# Designing a minibinder for a restriction system protein

The target is a restriction system protein from Alphaproteobacteria, possibly a single domain of it.

Target sequence: MAIRDVQTLMLPVLREAAADEVRIGDVVERLTNNFHLTSEERSHLLPSGRQTTFANRVHWAKSYLGKAGIVELTRRAHFRITARGREVLAQPPDRIDIKYLTRFPEF

Starting binder: MSKKEKIKILKDELQMQQQFFAFLLEAFKKSKSSKKKDALIDEIEQSMYDMEDTLEALEKLENQ

Computed backbone of the complex, before any changes:
Amino acid sequence: MAIRDVQTLMLPVLREAAADEVRIGDVVERLTNNFHLTSEERSHLLPSGRQTTFANRVHWAKSYLGKAGIVELTRRAHFRITARGREVLAQPPDRIDIKYLTRFPEF
Amino acid sequence: MSKKEKIKILKDELQMQQQFFAFLLEAFKKSKSSKKKDALIDEIEQSMYDMEDTLEALEKLENQ
């Protein structure tokens, strides 16, 4: 079945980063479990074979949030929520999608 | 979804990837932190692979 797309993942990714700095690999693992991905979905690879489709989607969700200033990289494979990100979580939309992100000038 | 619609979606995605690549380059130039620079190098590398995957998908569709 369909792998969760980037726009459905942005709010879940932000919630995972709400308390403290997180590692992207740990976020992928937790969301894989939370979304109850099937064995096929967990192992589904991008055409290049370089990365699973789901891990790639989670990485993209983090990247969009980063470009919008909602999260920031701290060190290799790690990121944290920003003050802007905390404001978003205080009044979250039903979903963080590309349209929502356009409200931020950095995006 | 039509072939034309699929191509448009991929071209829009590529444009976002290019904008993100430019954002990463600016962040790298401005960062003073060695740890952040190392993280940004990893992100830049990932961005390059993602653009390559998108371009390959576009090529396959346009050659059908």

Every structure and outcome here is a computational prediction, not a measurement.

## Around target Leu73, Lys67 and Arg50

Round 1. Binder Phe23 rests on target Gly66 and Lys67, binder Ala39 on target Arg75, and binder Tyr49 on target Arg50. With F23W, A39L and Y49N, is binding tightened or loosened?

Prediction: Loosened, by the look of the model. Binder Leu39 adds target Leu73, but binder Leu40 loses it. Binder Trp23 keeps only target Lys67, and binder Asn49 makes no lasting contact. No single mutation can be blamed.

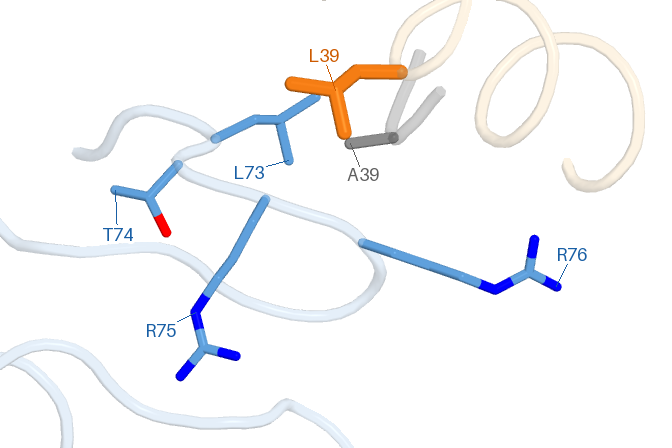
A39L beside target Leu73 and Arg75, with the old side chain gray, the new one orange and target residues blue. Only one of the repeated predictions is pictured each time, with dashes for its possible hydrogen bonds; the discussion ignores those that don't recur across predictions.

Round 2. Binder Phe20 lies against target Ser63 and Lys67, while binder Glu43 bonds to target His59 and Lys62. Binder Tyr49 meets target Arg50, and binder Asp53 grazes target Leu46 and Ser48. Would F20V, E43D, Y49D and D53E improve on the best design so far?

Prediction: No, a large step backward. Binder Glu53 gains a hydrogen bond to target Ser48, but binder Asp43 loses target His59, binder Val20 meets only target Tyr64, and binder Asp49 disengages. The shortened side chains may lack the necessary reach.

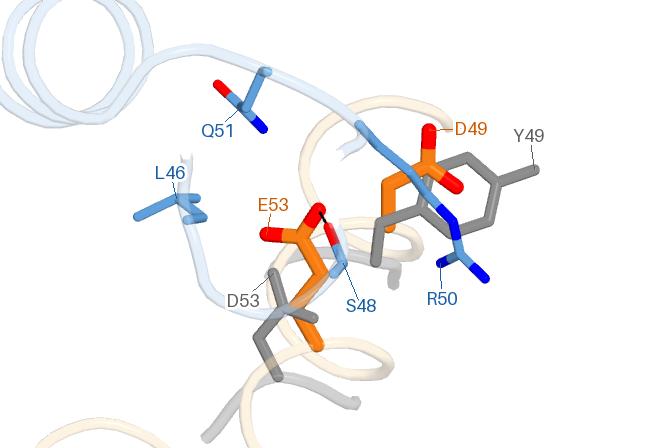
D53E and Y49D near target Leu46, Ser48 and Arg50.

Round 3. Binder Phe21 has no steady target partner, binder Phe23 touches target Gly66 and Lys67, and binder Ala39 touches target Arg75. Assume F21Y, F23W and A39L are introduced. Is binding predicted to drop?

Prediction: Yes, it is predicted to drop. Binder Tyr21 stays unengaged, and binder Leu39 again takes over target Leu73 from binder Leu40. Binder Glu13 gains a salt bridge to target Arg57, but contacts with target Gly66 and Gln51 disappear, perhaps outweighing it.

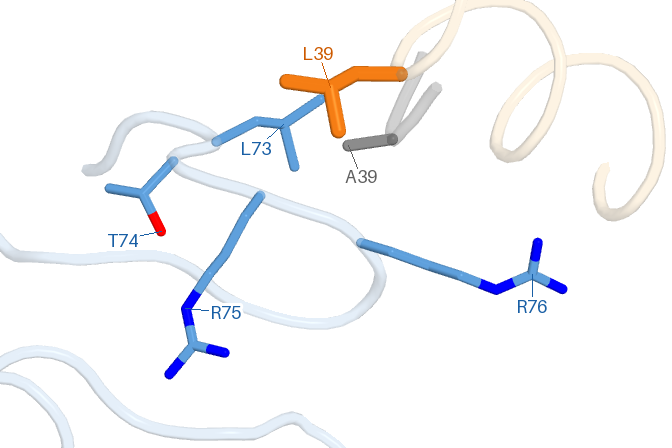
A39L with target Leu73 through Arg76.

Round 4. Binder Phe20 contacts target Ser63 and Lys67, and binder Lys36 skims target Leu73 and Thr74. Binder Gln46 hydrogen-bonds to target Gln51, and binder Tyr49 leans on target Arg50. Might the F20T, K36Y, Q46L and Y49W variant bind more poorly?

Prediction: Yes, much poorer binding is expected. Binder Tyr36 reaches target Leu73 and binder Trp49 keeps target Arg50, but binder Thr20 hardly reaches the target and binder Leu46 cannot bond to target Gln51. As in round 2, removing the binder's Phe20 ring is a plausible cost.

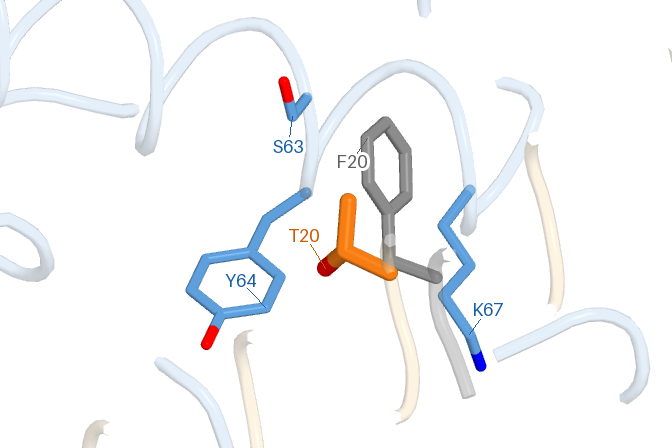
F20T facing target Ser63, Tyr64 and Lys67.

Round 5. Binder Lys35 and Ala39 both touch target Arg75, and binder Leu40 touches target Leu73. Is the K35R, A39V and L40Y variant predicted to bind more strongly?

Prediction: No, it appears far weaker in the model. Binder Arg35 loses contact, although binder Val39 and Tyr40 both meet target Leu73 and binder Asp53 engages the target's Leu46–Ser48 loop. These contacts do not explain so large a drop.

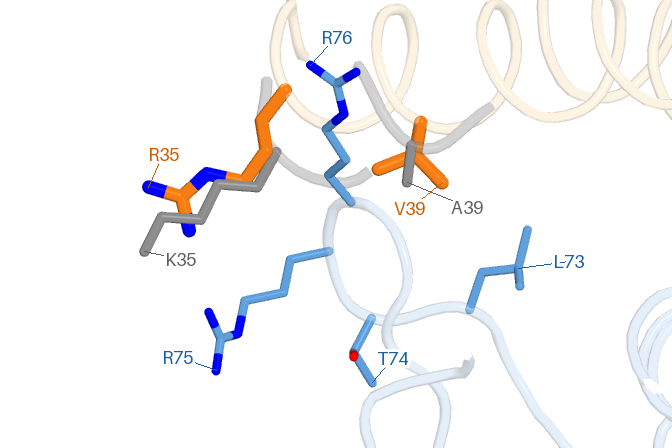
A39V and K35R beside target Leu73 and Arg75.

## The target helix carrying Asn56, His59 and Trp60

Round 6. Binder Asp50 hydrogen-bonds to target Asn56 and Trp60. Binder Gln19 brushes target Lys67, binder Asp53 brushes target Leu46 and Ser48, and binder Leu58 has no target partner. How do Q19D, D50S, D53E and L58I affect the binder?

Prediction: It probably underperforms the best design so far. The binder shifts, and its Ser50 keeps bonding to target Asn56 but not Trp60. Binder Glu53 pairs with target Arg57, while binder Ala39 and Leu40 lose their contacts. The shift may cost more than the new bonds supply.

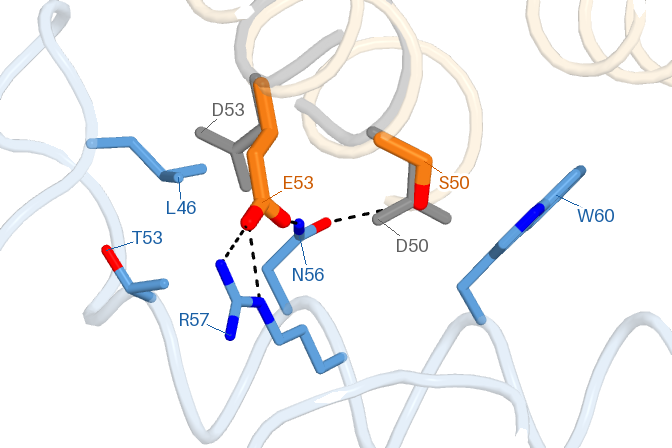
D53E and D50S near target Asn56, Arg57 and Trp60, with the old binder laid onto the new pose.

Round 7. Binder Gln46 hydrogen-bonds to target Gln51 and rests on target His59. Does Q46M tighten or loosen binding?

Prediction: It loosens it, going by the model. Binder Met46 keeps target His59 but gives up the hydrogen bond, apparently with no new packing to compensate.

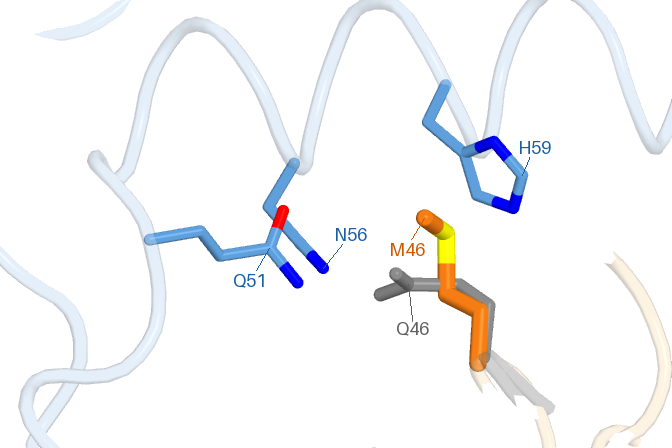
Q46M among target Gln51, Asn56 and His59.

Round 8. Binder Gln46 engages target Gln51 and His59, and binder Asp50 bonds to target Asn56 and Trp60. Binder Glu13 and Ala57 lack steady target contacts. Would E13R, Q46F, D50S and A57E improve on the best design so far?

Prediction: Yes, an improvement, and all four are carried forward. Binder Phe46 spreads across target Asn56, His59 and Trp60, binder Ser50 bonds to target Trp60, and binder Glu43 gains a hydrogen bond to target Ser63. Binder Arg13 and Glu57 remain unengaged. A broad ring may repay the lost bond to target Gln51 where leucine and methionine could not, though its effect is not isolated.

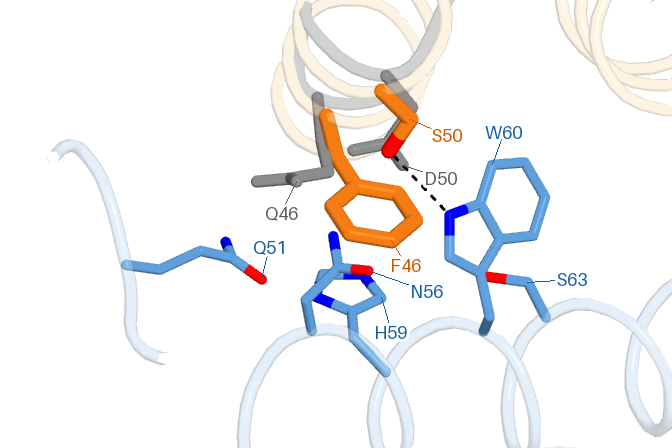
Q46F and D50S against target Asn56, His59 and Trp60.

## Target Leu73, Lys67 and Lys62

Round 9. Binder Ala39 now touches both target Leu73 and Arg75. Assume A39L is introduced alone. Is binding predicted to drop?

Prediction: No, it is predicted to rise greatly, and A39L is kept. Binder Leu39 has the same partners, and its larger nonpolar side chain probably fills the space better. Binder Lys35 gains a hydrogen bond to the target's Thr74 backbone, and binder Phe20 reaches target Tyr64. Binder Leu40 again loses target Leu73, so that loss alone hardly explains rounds 1 and 3. The companion mutations or the earlier background likely mattered there.

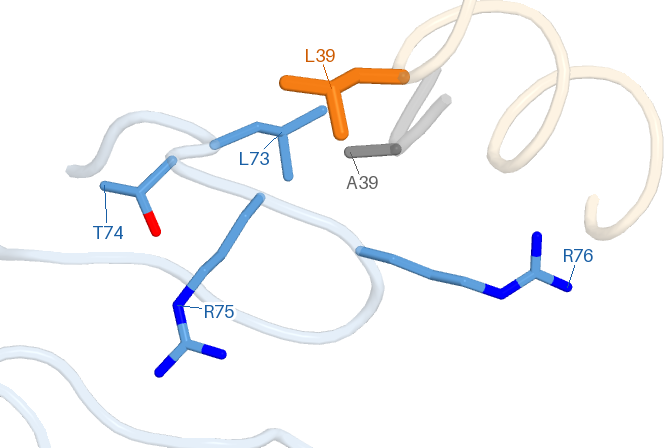
A39L next to target Leu73, Thr74 and Arg75.

Round 10. Binder Phe23 lies along target Lys67. Might the F23W variant be expected to bind more poorly?

Prediction: No, predicted binding is similar, and the mutation is not kept. Binder Trp23 meets the same target lysine, so the larger ring seems to add little.

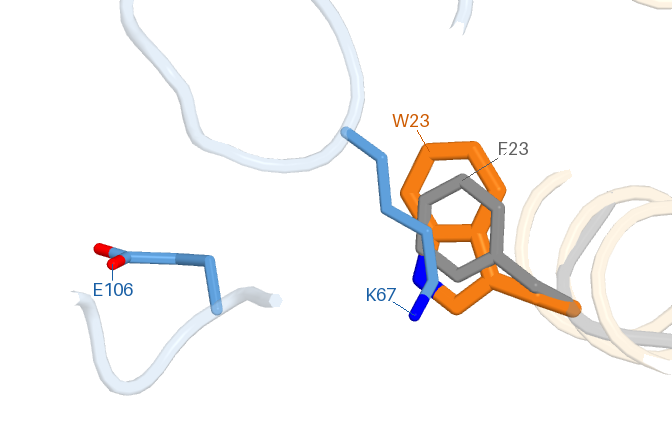
F23W near target Lys67 and Glu106.

Round 11. Binder Phe23 touches target Lys67, and binder Phe46 covers target Asn56, His59 and Trp60. Binder Glu43 forms a salt bridge with target Lys62 and hydrogen bonds with target His59 and Ser63. Is the F23P, E43Q and F46Y variant predicted to bind more strongly?

Prediction: No, modelled binding is far weaker, and the binder cannot be placed reliably. Proline may disrupt its first helix, glutamine removes a paired charge, and tyrosine's hydroxyl may not fit. Any of these could contribute.

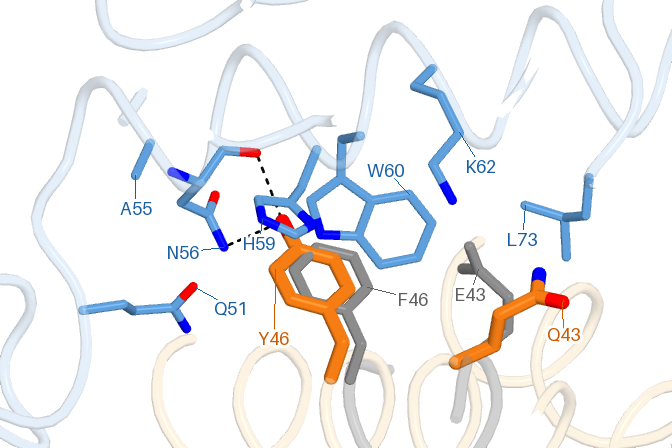
F46Y and E43Q with target His59, Trp60 and Lys62.

Round 12. Binder Glu43 bonds to target His59, Lys62 and Ser63. How does E43I alone affect the binder?

Prediction: It probably underperforms the best design so far by a wide margin, and no dependable bound arrangement emerges. Isoleucine's side chain offers neither charge nor hydrogen bonds, suggesting that this polar network anchors the binder.

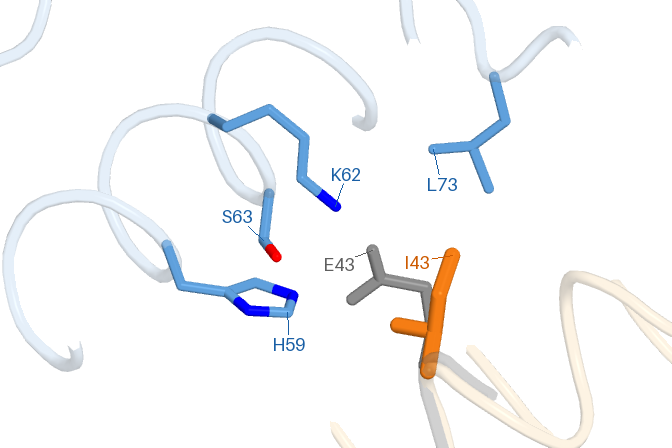
E43I near target His59, Lys62 and Ser63, with the variant laid onto the earlier design's pose.

Round 13. Binder Phe23 rests on target Lys67 and binder Tyr49 on target Arg50, while binder Leu24 has no regular target contact. With F23W, L24A and Y49N, is binding tightened or loosened?

Prediction: Tightened, by the look of the model, and all three are carried forward. Binder Trp23 and Asn49 keep the same partners, binder Ala24 stays unengaged, and binder Glu43 gains contact with target Leu73. Since F23W alone was neutral, the other mutations or the combination probably matter, but the contacts offer little explanation.

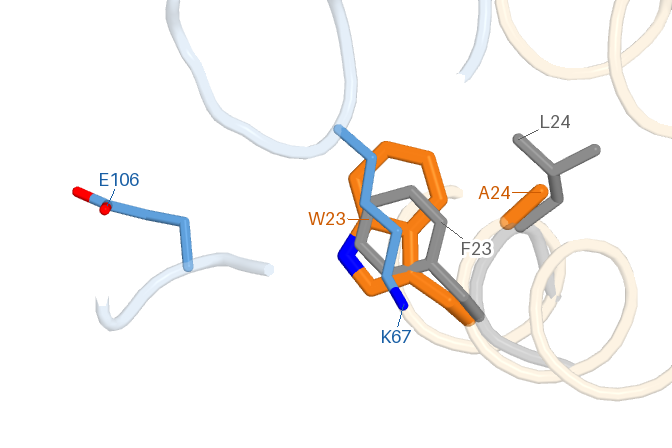
F23W and L24A with target Lys67 and Glu106.

Round 14. Binder Gln17 touches target Trp60, binder Glu43 engages target Lys62, Ser63 and Leu73, and binder Glu52 forms a salt bridge with target Arg50. Would Q17K, E43S and E52R be an improvement?

Prediction: No, a large step backward. Binder Lys17 keeps target Trp60, but binder Ser43 only grazes target Leu73, and binder Arg52 puts a positive charge beside target Arg50. Lost salt bridges and added repulsion are the likely causes.

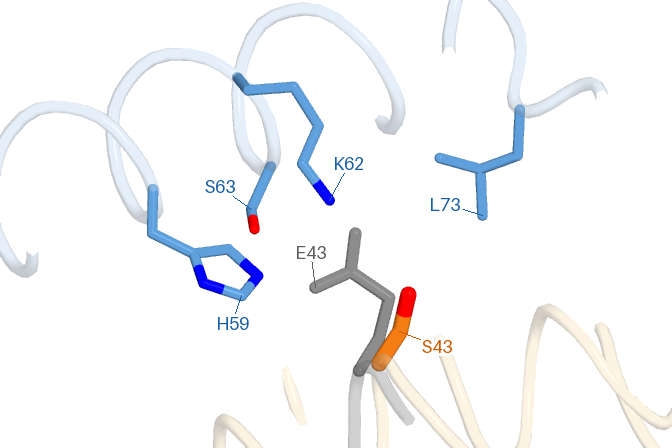
E43S among target Lys62, Ser63 and Leu73.

## From target Lys67 across Trp60 to the Pro47 loop

Round 15. Binder Trp23, Ser47 and Glu56 touch target Lys67, Trp60 and Pro47 respectively, and binder Gln15 has no target partner. Assume Q15K, W23Y, S47A and E56A are introduced. Is binding predicted to drop?

Prediction: No, it is predicted to stay level, and none is kept. Binder Tyr23, Ala47 and Ala56 retain those contacts, binder Lys15 stays unengaged, and binder Met16 adds target Phe107. The mutated positions seem tolerant.

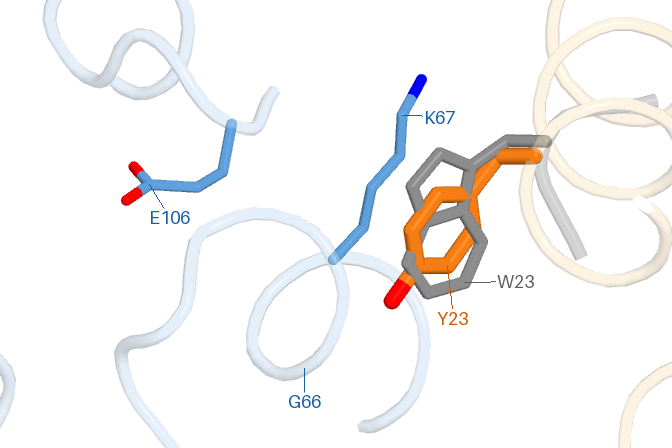
W23Y beside target Gly66, Lys67 and Glu106.

Round 16. Binder Ser50 hydrogen-bonds to target Asn56 and Trp60. Might the S50Y variant bind more poorly?

Prediction: Yes, much poorer binding is expected. Binder Tyr50 touches both residues but loses the hydrogen bond to target Trp60, and binder Phe46 loses target Asn56. The bulky ring probably crowds a site suited to a small polar side chain.

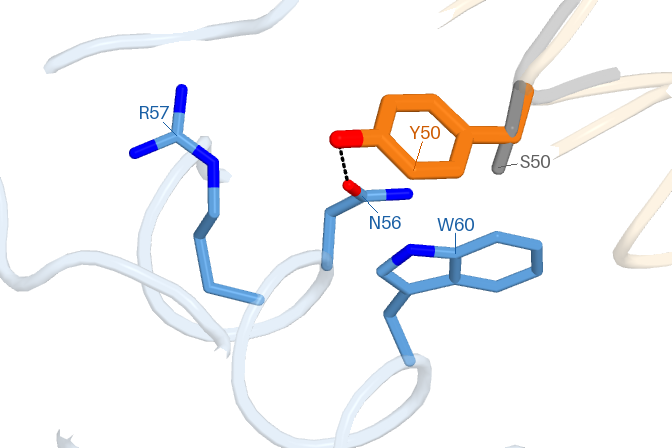
S50Y with target Asn56, Arg57 and Trp60.

Round 17. Binder Trp23 meets target Lys67, binder Glu52 pairs with target Arg50, and binder Glu56 meets target Pro47. Binder Lys8 lacks a target partner. Is the K8Q, W23Y, E52K and E56A variant predicted to bind more strongly?

Prediction: No, it appears comparable in the model, so the best design so far stands. Binder Tyr23 and Ala56 keep their contacts, while binder Gln8 and Lys52 make no steady ones. The salt bridge to target Arg50 thus seems dispensable, making its loss an unlikely cause of the drop in round 14.

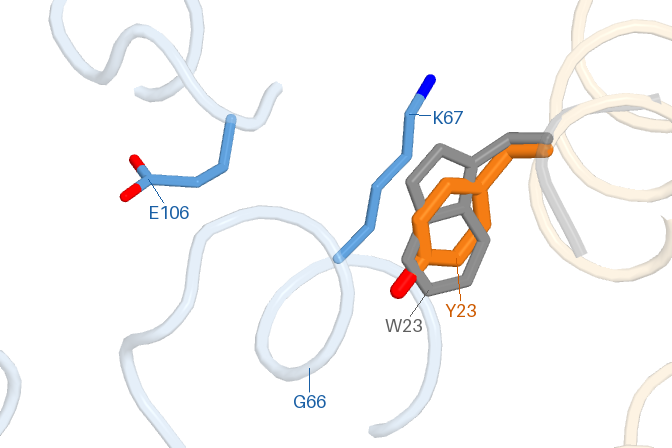
W23Y near target Gly66 and Lys67.

Round 18. Binder Met16 touches target Tyr64 and Ile98, and binder Phe20 nestles among target Trp60, Ser63, Tyr64 and Lys67. Binder Phe46 covers target Asn56, His59 and Trp60, and binder Asp53 hydrogen-bonds to target Ser48. How do M16L, F20Q, F46Q and D53L affect the binder?

Prediction: It probably falls far below the best design so far, and its placement on the target becomes uncertain. Losing both rings and the bonds to the loop plausibly removes much of the interface, though their shares cannot be separated.

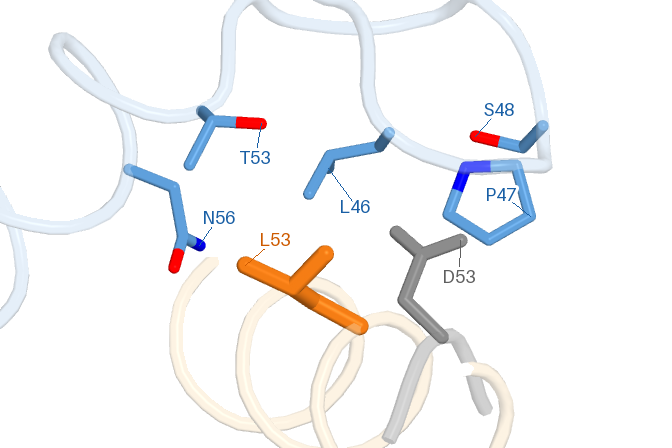
D53L beside target Leu46, Pro47 and Ser48.

Round 19. Binder Arg13 sits close to target Arg57, another positive charge. With R13L, is binding tightened or loosened?

Prediction: Seemingly neither in the model, so the arginine stays. Binder Leu13 only brushes target Val6 and Arg57, and binder Met16 gains target Val6. The like charges probably cost little, perhaps because both side chains are flexible.

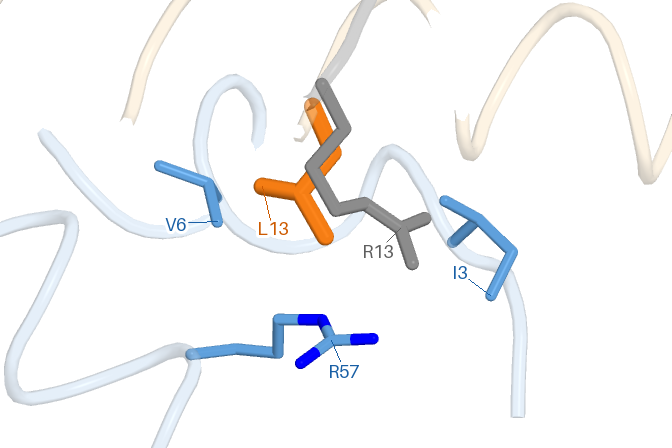
R13L near target Ile3, Val6 and Arg57.

## The whole interface

The best design overall carries E13R, F23W, L24A, A39L, Q46F, Y49N, D50S and A57E. It is predicted to bind far better than the starting binder, with a confidently modelled interface.

Final binder: MSKKEKIKILKDRLQMQQQFFAWALEAFKKSKSSKKKDLLIDEIEFSMNSMEDTLEELEKLENQ

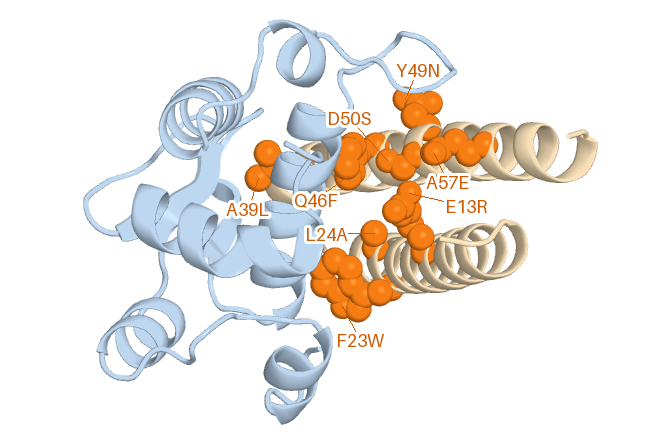
The final complex, with the target pale blue, the binder pale orange and side chains that differ from the start as orange spheres.

The predictions favor a row of anchors on the binder's second helix. Binder Leu39 supplies nonpolar bulk against target Leu73 and Arg75, and binder Glu43 extends a negative charge to target Lys62 and Ser63. Binder Phe46 lays a ring over target Asn56, His59 and Trp60, beside the small, polar binder Ser50. Single mutations support binder positions 39, 43 and 50, although leucine at 39 helps only in designs that include the round 8 mutations. The cases for binder Phe46, for binder Phe20 against the target helix, and for binder Asp53 at target Ser48 rest on contacts and combined mutations.

Binder position 23 appears to accept phenylalanine, tryptophan or tyrosine, and binder positions 13, 47 and 56 tolerate the substitutions tried. The predictions disfavor replacing binder Glu43, placing a bulky ring at binder position 50, or giving up a hydrogen bond at binder position 46 without gaining packing. Less directly, they also argue against shrinking binder Phe20 or putting proline into the binder's first helix.